# Mutating a nanobody against a bacterial leucine-rich repeat protein

Target, a bacterial leucine-rich repeat protein: MMTSLDKYLEIIKKGFSERENLMAMEPLHSIEEIAPLLDETLTYKEFIDINRLLRQKYIVENPEDMLKDVDFNQLSLPSNTRVIYLMGSKSDVLDFSIYEQVEKILLVGARRVRKIILPQNDCVKALGISSMTNLETIENISFHTGMRYLHVDYGVKLPDFDFIRDLNQLLYLSFTANKNLPELDFIQSSSELRFLDFVDTSIFNYASTVSYLKSLKHLRFLTTGRTNQKQRELLRRELPHVCMREE

Starting nanobody, numbered sequentially along the chain: EVQLVESGGGVVQPGGSLRLSCAASGFTFSRYSMYWYRQAAGIERELIASILPGDFTEYVDSVKGRFTISRDNSENTMYLQMNSLRAEDTGLYYCAAAYGPFPGIRRTYLIDYWGQGTLVTVSS

Computed backbone of the complex, before any changes:
């Protein structure tokens, strides 16, 4: 399988016509395999294809490992488990603290869950949270300062995103807040960030948020929620090196 | 070659029902999340329902309780049962697919494959 940077670049450049080649690739164990690709000069479509690669081949290593509607508190996974995928849950607390080697966690549609407890270590490199409509807290997330990938999709009841201030090595951040945010001040510490997506998140103080985005010197790709013409003009003027959706 | 072919659209009175089908070919159907999107005239396509590998379903609020998404992996077919139809349900209904276990995405840029659409008209 192709693992060199040149092979990934070739596949991404072909993505317009050869999507099944991307699907046939071996999973990415580490985001470091493609991190240098994000520093290349890329089109919007090519950045979208990298987003697909991360969502389809990085956060998901083996889709057949997905556990559906289990009672996680009564489940006995091996202690050396590196990757946990859950769809649904019968528990209101997901306690991962005993899985001290876990590196990737993907949680989908676990609507009963109000709390996640991560191990008190720095081993979680990727966390994906989708459709967890009652999630209120992620305990111990601040220990995982080496986290590279975070997505928090639609339906999350987190009171704020201040914990992101401690995740200063993120390359990829995608989130949807359930409420209007005053600004995105919590992203200023994410100095390594290349990918930012806050689709469906309304921002009250857009000018201050653009100022924070300017401080992210490695930012390459940005997807926002709905914007007016003044906001679009501000983004293009202040972030000339960032690839954005053209409409 | 990948194909997504919608069928079952038509004209129906308010309060009526329709069942849409999406026949898929050219990919490993069971590994894909499947979606229904709706496009009214002059409006961008909007997600209305999704069904993931493992049959987890999700709906937007405007269709909850009225629409039911389902899939038959042995027939490579996804369905949308639409009940209690309203005039605002009128539009072009698209089948869509994306690899992996991701719930409905409000932005279309992560969709791998699109169907051609089938028209639903709800009028008295």
């Amino acid at each position: 399988m192709m693992t060199s940077l040149d092979k990934y670049l070739e596949i991404i450049k072909k993505g317009f016509s050869e999507r099944e080649n991307l699907m046939a690739m071996e999973p990415l164990h580490s985001i470091e395999e493609i991190a240098p690709l994000l520093d290349e000069t890329l089109t919007y479509k090519e950045f979208i294809d990298i987003n697909r690669l991360l969502r389809q081949k990085y956060i998901v290593e083996n889709p057949e490992d997905m556990l559906k509607d289990v009672d996680f508190n009564q489940l006995s996974l091996p202690s050396n488990t590196r990757v946990i995928y859950l769809m649904g849950s019968k528990s209101d607390v997901l306690d991962f603290s005993i899985y001290e080697q876990v590196e990737k966690i993907l949680l989908v549609g676990a609507r009963r869950v109000r709390k996640i407890i991560l191990p008190q270590n720095d081993c979680v490199k990727a966390l994906g949270i989708s459709s967890m409509t009652n999630l209120e807290t992620i305990e111990n997330i601040s220990f995982h300062t080496g986290m590279r990938y975070l997505h928090v999709d639609y339906g999350v009841k987190l009171p704020d995103f201040d914990f992101i201030r401690d995740l200063n090595q993120l390359l990829y951040l995608s989130f949807t807040a359930n409420k209007n945010l005053p600004e995105l001040d919590f992203i200023q510490s994410s100095s390594e960030l290349r990918f930012l997506d806050f689709v469906d998140t309304s921002i009250f103080n857009y000018a201050s948020t653009v100022s924070y985005l300017k401080s992210l010197k490695h930012l390459r790709f940005l997807t926002t929620g709905r914007t007016n013409q003044k906001q679009r003009e501000l983004l293009r003027r202040e972030l000339p090196h960032v690839c954005m959706r053209e409409e | 070659e990948v194909q997504l072919v919608e069928s079952g659209g038509g004209v129906v009175q308010p309060g009526g029902s329709l069942r849409l089908s999406c026949a898929a070919s050219g990919f490993t159907f069971s590994r894909y999340s499947m979606y229904w999107y709706r496009q009214a005239a002059g409006i961008e396509r909007e997600l209305i329902a999704s069904i993931l590998p493992g049959d987890f379903t999700e709906y937007v609020d405007s269709v909850k309780g009225r629409f039911t998404i389902s899939r038959d992996n042995s027939e490579n077919t996804m369905y949308l049962q639409m009940n209690s139809l309203r005039a605002e349900d009128t539009g072009l209904y698209y089948c869509a697919a994306a690899y992996g276990p991701f719930p409905g995405i409000r932005r279309t840029y992560l969709i791998d494959y699109w169907g051609q659409g089938t028209l639903v008209t709800v009028s008295s």

All structures and binding effects here are computed rather than measured, and may be mistaken.

## 1. E58→V

Binding is evaluated for E58→V, which is predicted to hurt it badly. In the binder's CDR2, E58 forms a salt bridge with target R111 and a hydrogen bond to target S131. Valine can make neither, which may explain the loss, although the mutant cannot be placed reliably on the target. The starting design remains the current lead.

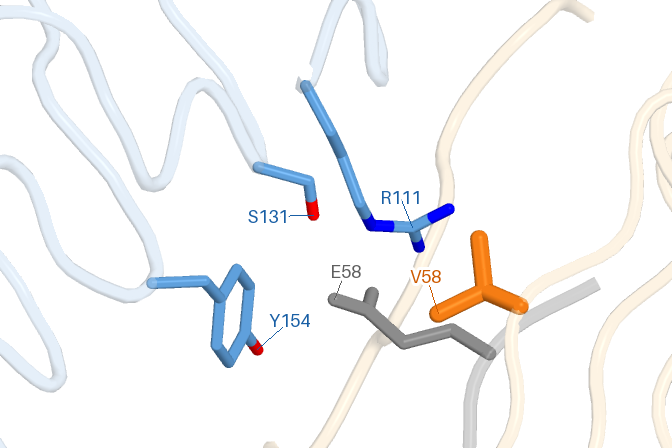
E58→V near target R111, S131 and Y154, with the old side chain gray, the new one orange and target residues blue. In every panel, a dashed line is a polar contact in that particular model; the description keeps to bonds found in a majority of the models.

## 2. Y99→G

With Y99→G, affinity for the target will probably increase. The CDR3 tyrosine rests against target M23 and Q56, which glycine only grazes, and binder Y109 loses a backbone hydrogen bond to target R52. Lost contacts do not explain a gain; perhaps removing the ring relieves crowding or lets the loop bend more easily. This mutant becomes the current lead.

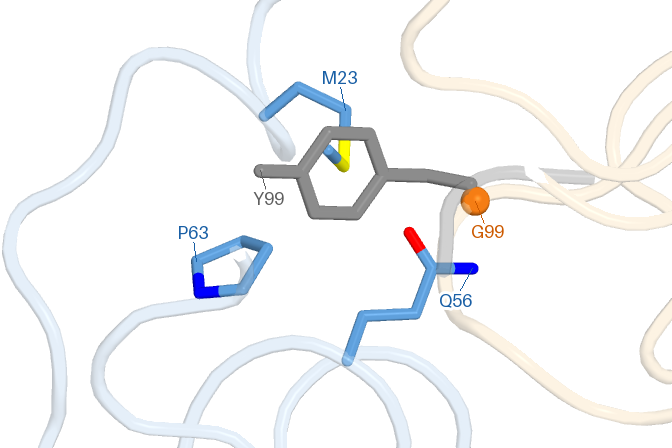
Y99→G with target M23, Q56 and P63.

## 3. G99→S + F102→Y

The G99→S + F102→Y mutant is predicted to bind far worse. Within CDR3, serine hydrogen-bonds to target Q56, while tyrosine keeps phenylalanine's packing against target R55 and H151 and bonds to the R55 backbone. However, binder Y32 loses target M23, and binder F56 and T57 lose target R111. The new bonds may come at the expense of the wider fit, but neither mutation can be blamed alone. Both are dropped.

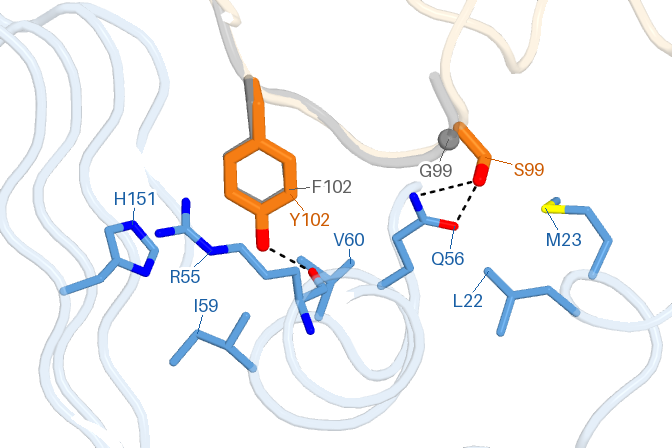
G99→S + F102→Y with target M23, R55, Q56 and H151.

## 4. I105→P

The complex bearing I105→P is predicted to be tighter than that of the current lead. Neither residue makes a lasting target contact from this CDR3 position, so proline may act by restricting the loop's shape. Binder F56 gains packing against target S131. Binder R107 trades bonds to target T176 and D197 for a salt bridge with E247, leaving the like charge of target R55 but approaching that of R245. The proline is carried forward.

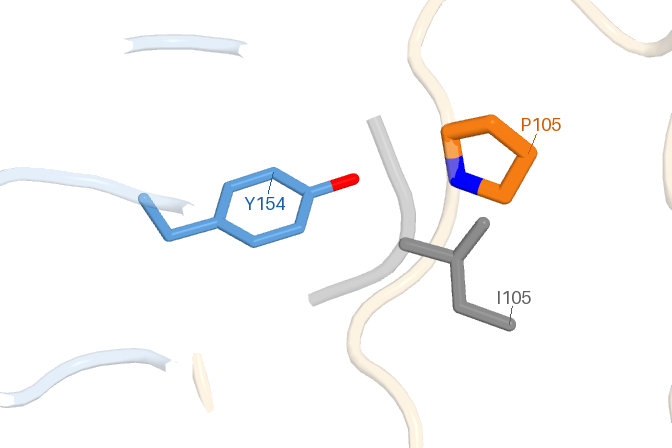
I105→P with target Y154.

## 5. G99→N

The expected outcome of G99→N is a less stable complex. Asparagine leans on target M23, which glycine only brushes. That added contact does not account for the loss, which suggests that this part of CDR3 needs glycine's small size or backbone freedom. G99 stays.

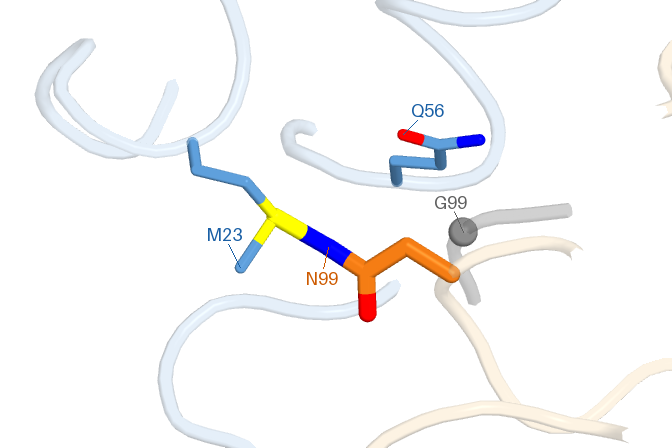
G99→N with target M23 and Q56.

## 6. E58→Y

For E58→Y, the predicted consequence for complex formation is a loss. Tyrosine lies against target Y154 but gives up glutamate's salt bridge to target R111 and hydrogen bond to S131. Binder R107 also loses its bridge to target E247. Together with the valine result, this suggests that an uncharged side chain is a poor substitute for the acid. The current lead keeps E58.

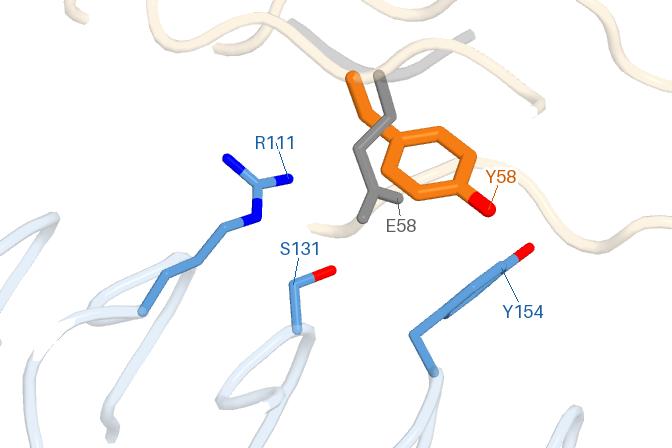
E58→Y with target R111, S131 and Y154.

## 7. R107→S

Binding is computed for R107→S, which neither helps nor hurts appreciably. The CDR3 arginine pairs with target E247 and touches R245, but lies near the positive charges of target R226 and R245. Serine merely skims target V199 and R245, while binder Y109 gains contact with target T223. Removing attraction and repulsion together may roughly cancel. The mutation is not adopted.

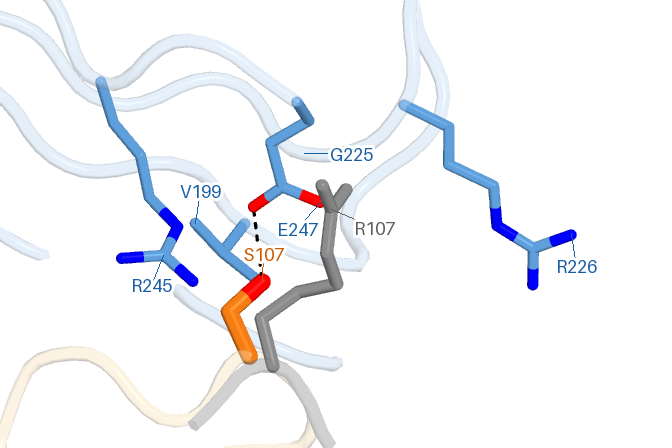
R107→S with target V199, R226, R245 and E247.

## 8. R107→N

With R107→N, affinity is expected to stay about the same. Asparagine settles against target V199, shedding both arginine's salt bridge and its like-charge neighbours. Binder Y109 again reaches target T223, and binder D112 loses a backbone hydrogen bond to target R19. Position 107 seems tolerant of smaller polar residues, and the current lead is unchanged.

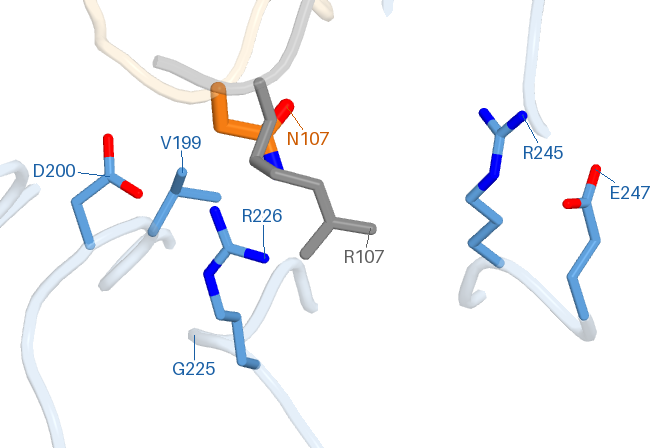
R107→N with target V199, R226, R245 and E247.

## 9. G99→R + G104→M

The G99→R + G104→M mutant is modelled as binding far worse. In the current lead's CDR3, G99 sits lightly against target M23 and Q56, and G104 makes a backbone hydrogen bond to target Y154. No trustworthy arrangement emerges for the mutant, so its contacts are unknown. Either long side chain could disrupt the loop, and neither is kept.

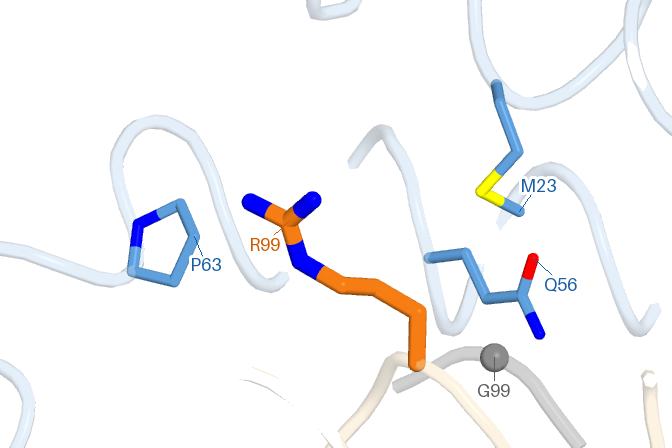
G99→R with target M23, Q56 and P63.

## 10. L52→F

The complex bearing L52→F is predicted to be much looser than that of the current lead. In CDR2, phenylalanine keeps leucine's contact with target M87 and also reaches V108. Meanwhile, binder F56 loses target S131, and binder R107 loses its bridge to target E247. The larger ring may crowd F56, which shares the M87 patch. Leucine is retained.

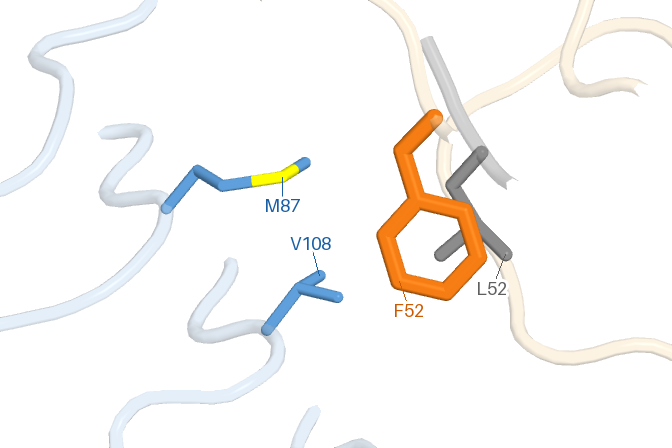
L52→F with target M87 and V108.

## 11. F56→W + F102→H

The computed outcome of F56→W + F102→H is a strongly destabilized complex. In CDR2, tryptophan still covers target M87, G109 and R111 but misses S131. In CDR3, histidine stays against target R55 and bonds to its backbone, but loses target H151. Backbone hydrogen bonds from binder T57 to target R111 and from binder I111 to target R52 also vanish. Extra bulk, extra polarity or both could be responsible, and both phenylalanines stay.

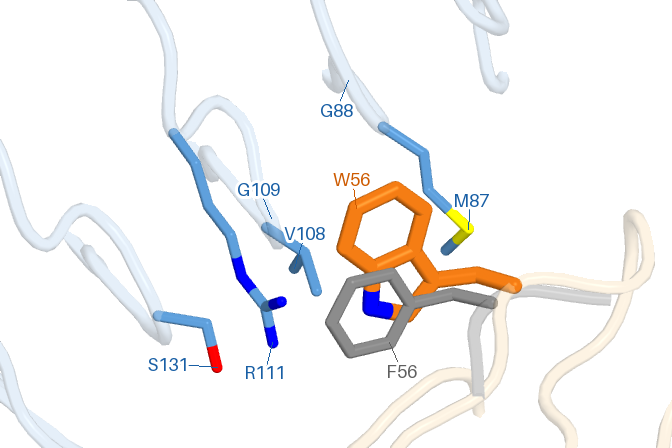
F56→W with target M87, G109, R111 and S131.

## 12. G99→R

For G99→R alone, the predicted consequence is a large loss of binding. Glycine fits lightly beside target M23 and Q56, whereas the arginine mutant has no dependable placement. This mutation is therefore damaging without G104→M, whose own effect remains unknown. Lack of room is again a plausible reason, and the current lead stands.

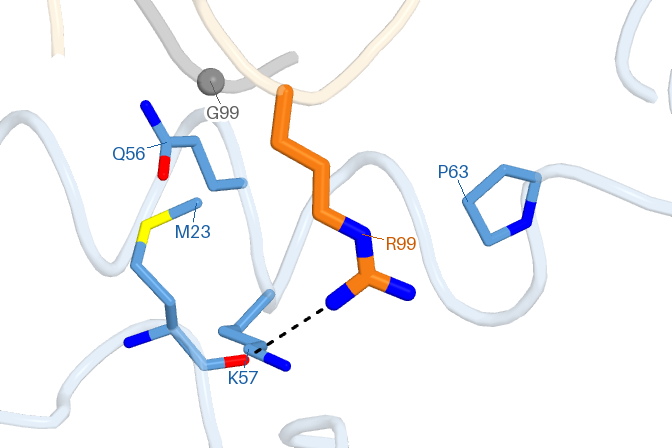
G99→R with target M23, Q56, K57 and P63.

## 13. A98→D + Y109→D

Binding is evaluated for A98→D + Y109→D, which is predicted to help it. In CDR3, A98 has no persistent target contact, whereas D98 forms a salt bridge with target R55. Binder D109 keeps tyrosine's contact with target I48 and exchanges a hydrogen bond to target D197 for bonding and packing with Y44.

Binder F56, P101 and F102 gain contacts with target V108, L106 and I59, respectively, although backbone bonds to target R19 and R52 are lost. Acids plausibly suit the target helix bearing R52 and R55, but the credit cannot be divided between them. Both join the current lead.

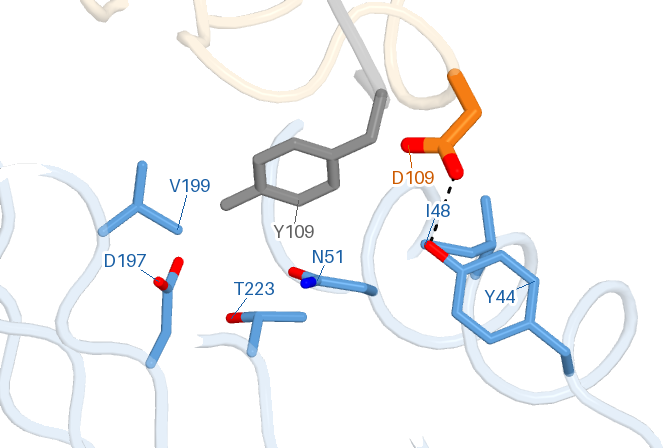
Y109→D with target Y44, I48 and D197.

## 14. P103→E

With P103→E, predicted affinity falls sharply. The CDR3 proline rests on target Y154 and makes a backbone hydrogen bond to target R55. Glutamate keeps the former, loses the latter and bonds to target S131, while binder E58 and F56 lose their contacts with that serine. The new side chain may compete with CDR2 as well as loosening the loop. P103 stays.

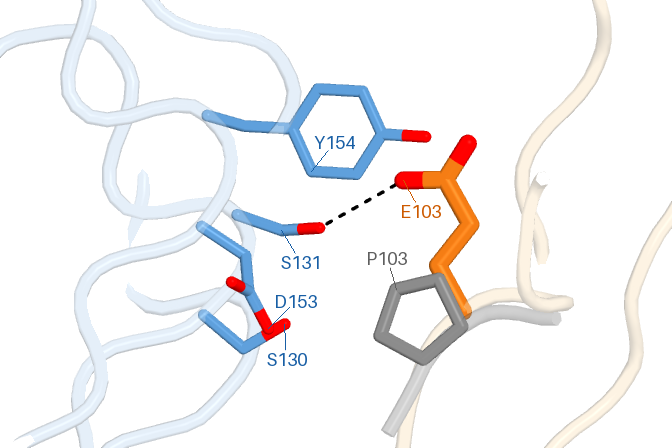
P103→E with target S130, S131, D153 and Y154.

## 15. D112→G

The D112→G mutant is expected to bind worse. The CDR3 aspartate forms a salt bridge with target R52 and a hydrogen bond to Q56. Glycine hardly reaches R52, and binder L110 loses its packing there too. An acid seems valuable beside this target arginine, so D112 remains in the current lead.

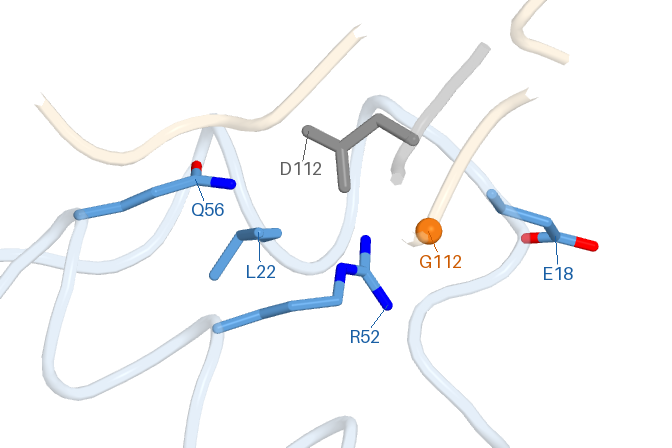
D112→G with target R52 and Q56.

## 16. P101→W

The modelled complex bearing P101→W is looser than that of the current lead. Proline nestles against target V60 and L106, whereas tryptophan lies against target P63 and M66. Elsewhere in CDR3, D98 gains a hydrogen bond to target Q56, but G99 loses its own and F102 leaves target I59. The bulky ring probably shifts the loop, and it is not kept.

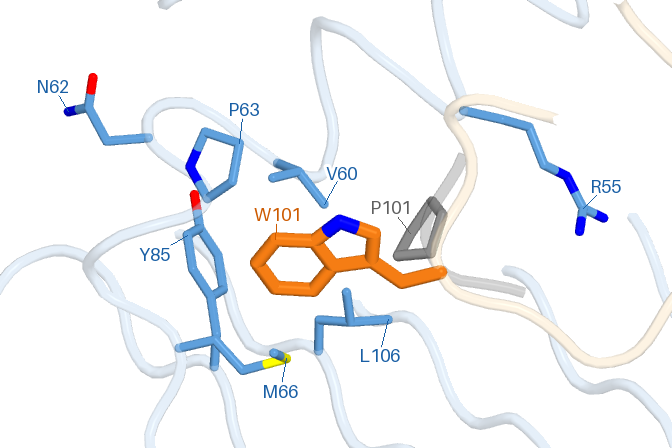
P101→W with target V60, P63, M66 and L106.

## 17. G104→D + Y113→E

The predicted outcome of G104→D + Y113→E is a far less stable complex. Where G104 only grazes target R55 and Y154, aspartate brings negative charge close to target D153 and D197. At the end of CDR3, glutamate replaces tyrosine's packing and hydrogen bond at target R19 with a salt bridge. Binder F56 also loses target V108, G109 and R111. Repulsion is a plausible cause, but neither mutation is tested alone. Both are discarded.

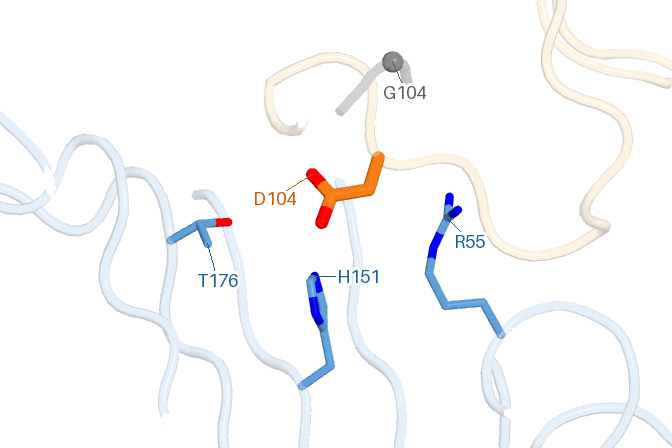
G104→D with target R55, H151 and T176.

## The resulting design

The best design carries A98→D + Y99→G + I105→P + Y109→D, all in CDR3. It is predicted to bind far better than the starting nanobody, and its interface is modelled with confidence.

Final sequence: EVQLVESGGGVVQPGGSLRLSCAASGFTFSRYSMYWYRQAAGIERELIASILPGDFTEYVDSVKGRFTISRDNSENTMYLQMNSLRAEDTGLYYCAADGGPFPGPRRTDLIDYWGQGTLVTVSS

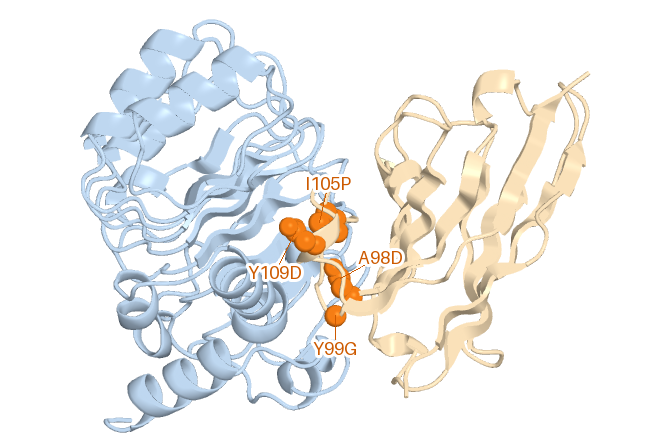
The whole final complex, with the target pale blue, the binder pale orange and side chains that differ from the start as orange spheres.

## What this target wants from a binder

The predictions favor acids facing the target's arginines: binder E58 at target R111, and binder D112 at target R52. They also favor binder D98 and D109, tested only as a pair, which meet target R55 and Y44.

For packing, they favor binder L52 and F56 over target M87, binder P101 against target V60 and L106, and binder F102 against target R55 and H151, although both phenylalanines are changed only in double mutants. Loop shape appears to matter too, with glycine preferred at binder position 99 and proline at 103 and 105. Position 107 accepts arginine, serine or asparagine about equally.

The predictions argue against adding a side chain at binder position 99, putting large rings at 52 or 101, or removing the acids at 58 and 112. Acids at 103 and, less certainly, 104 are also best avoided: negative charge appears useful opposite a target arginine, but may be costly near target D153 and D197.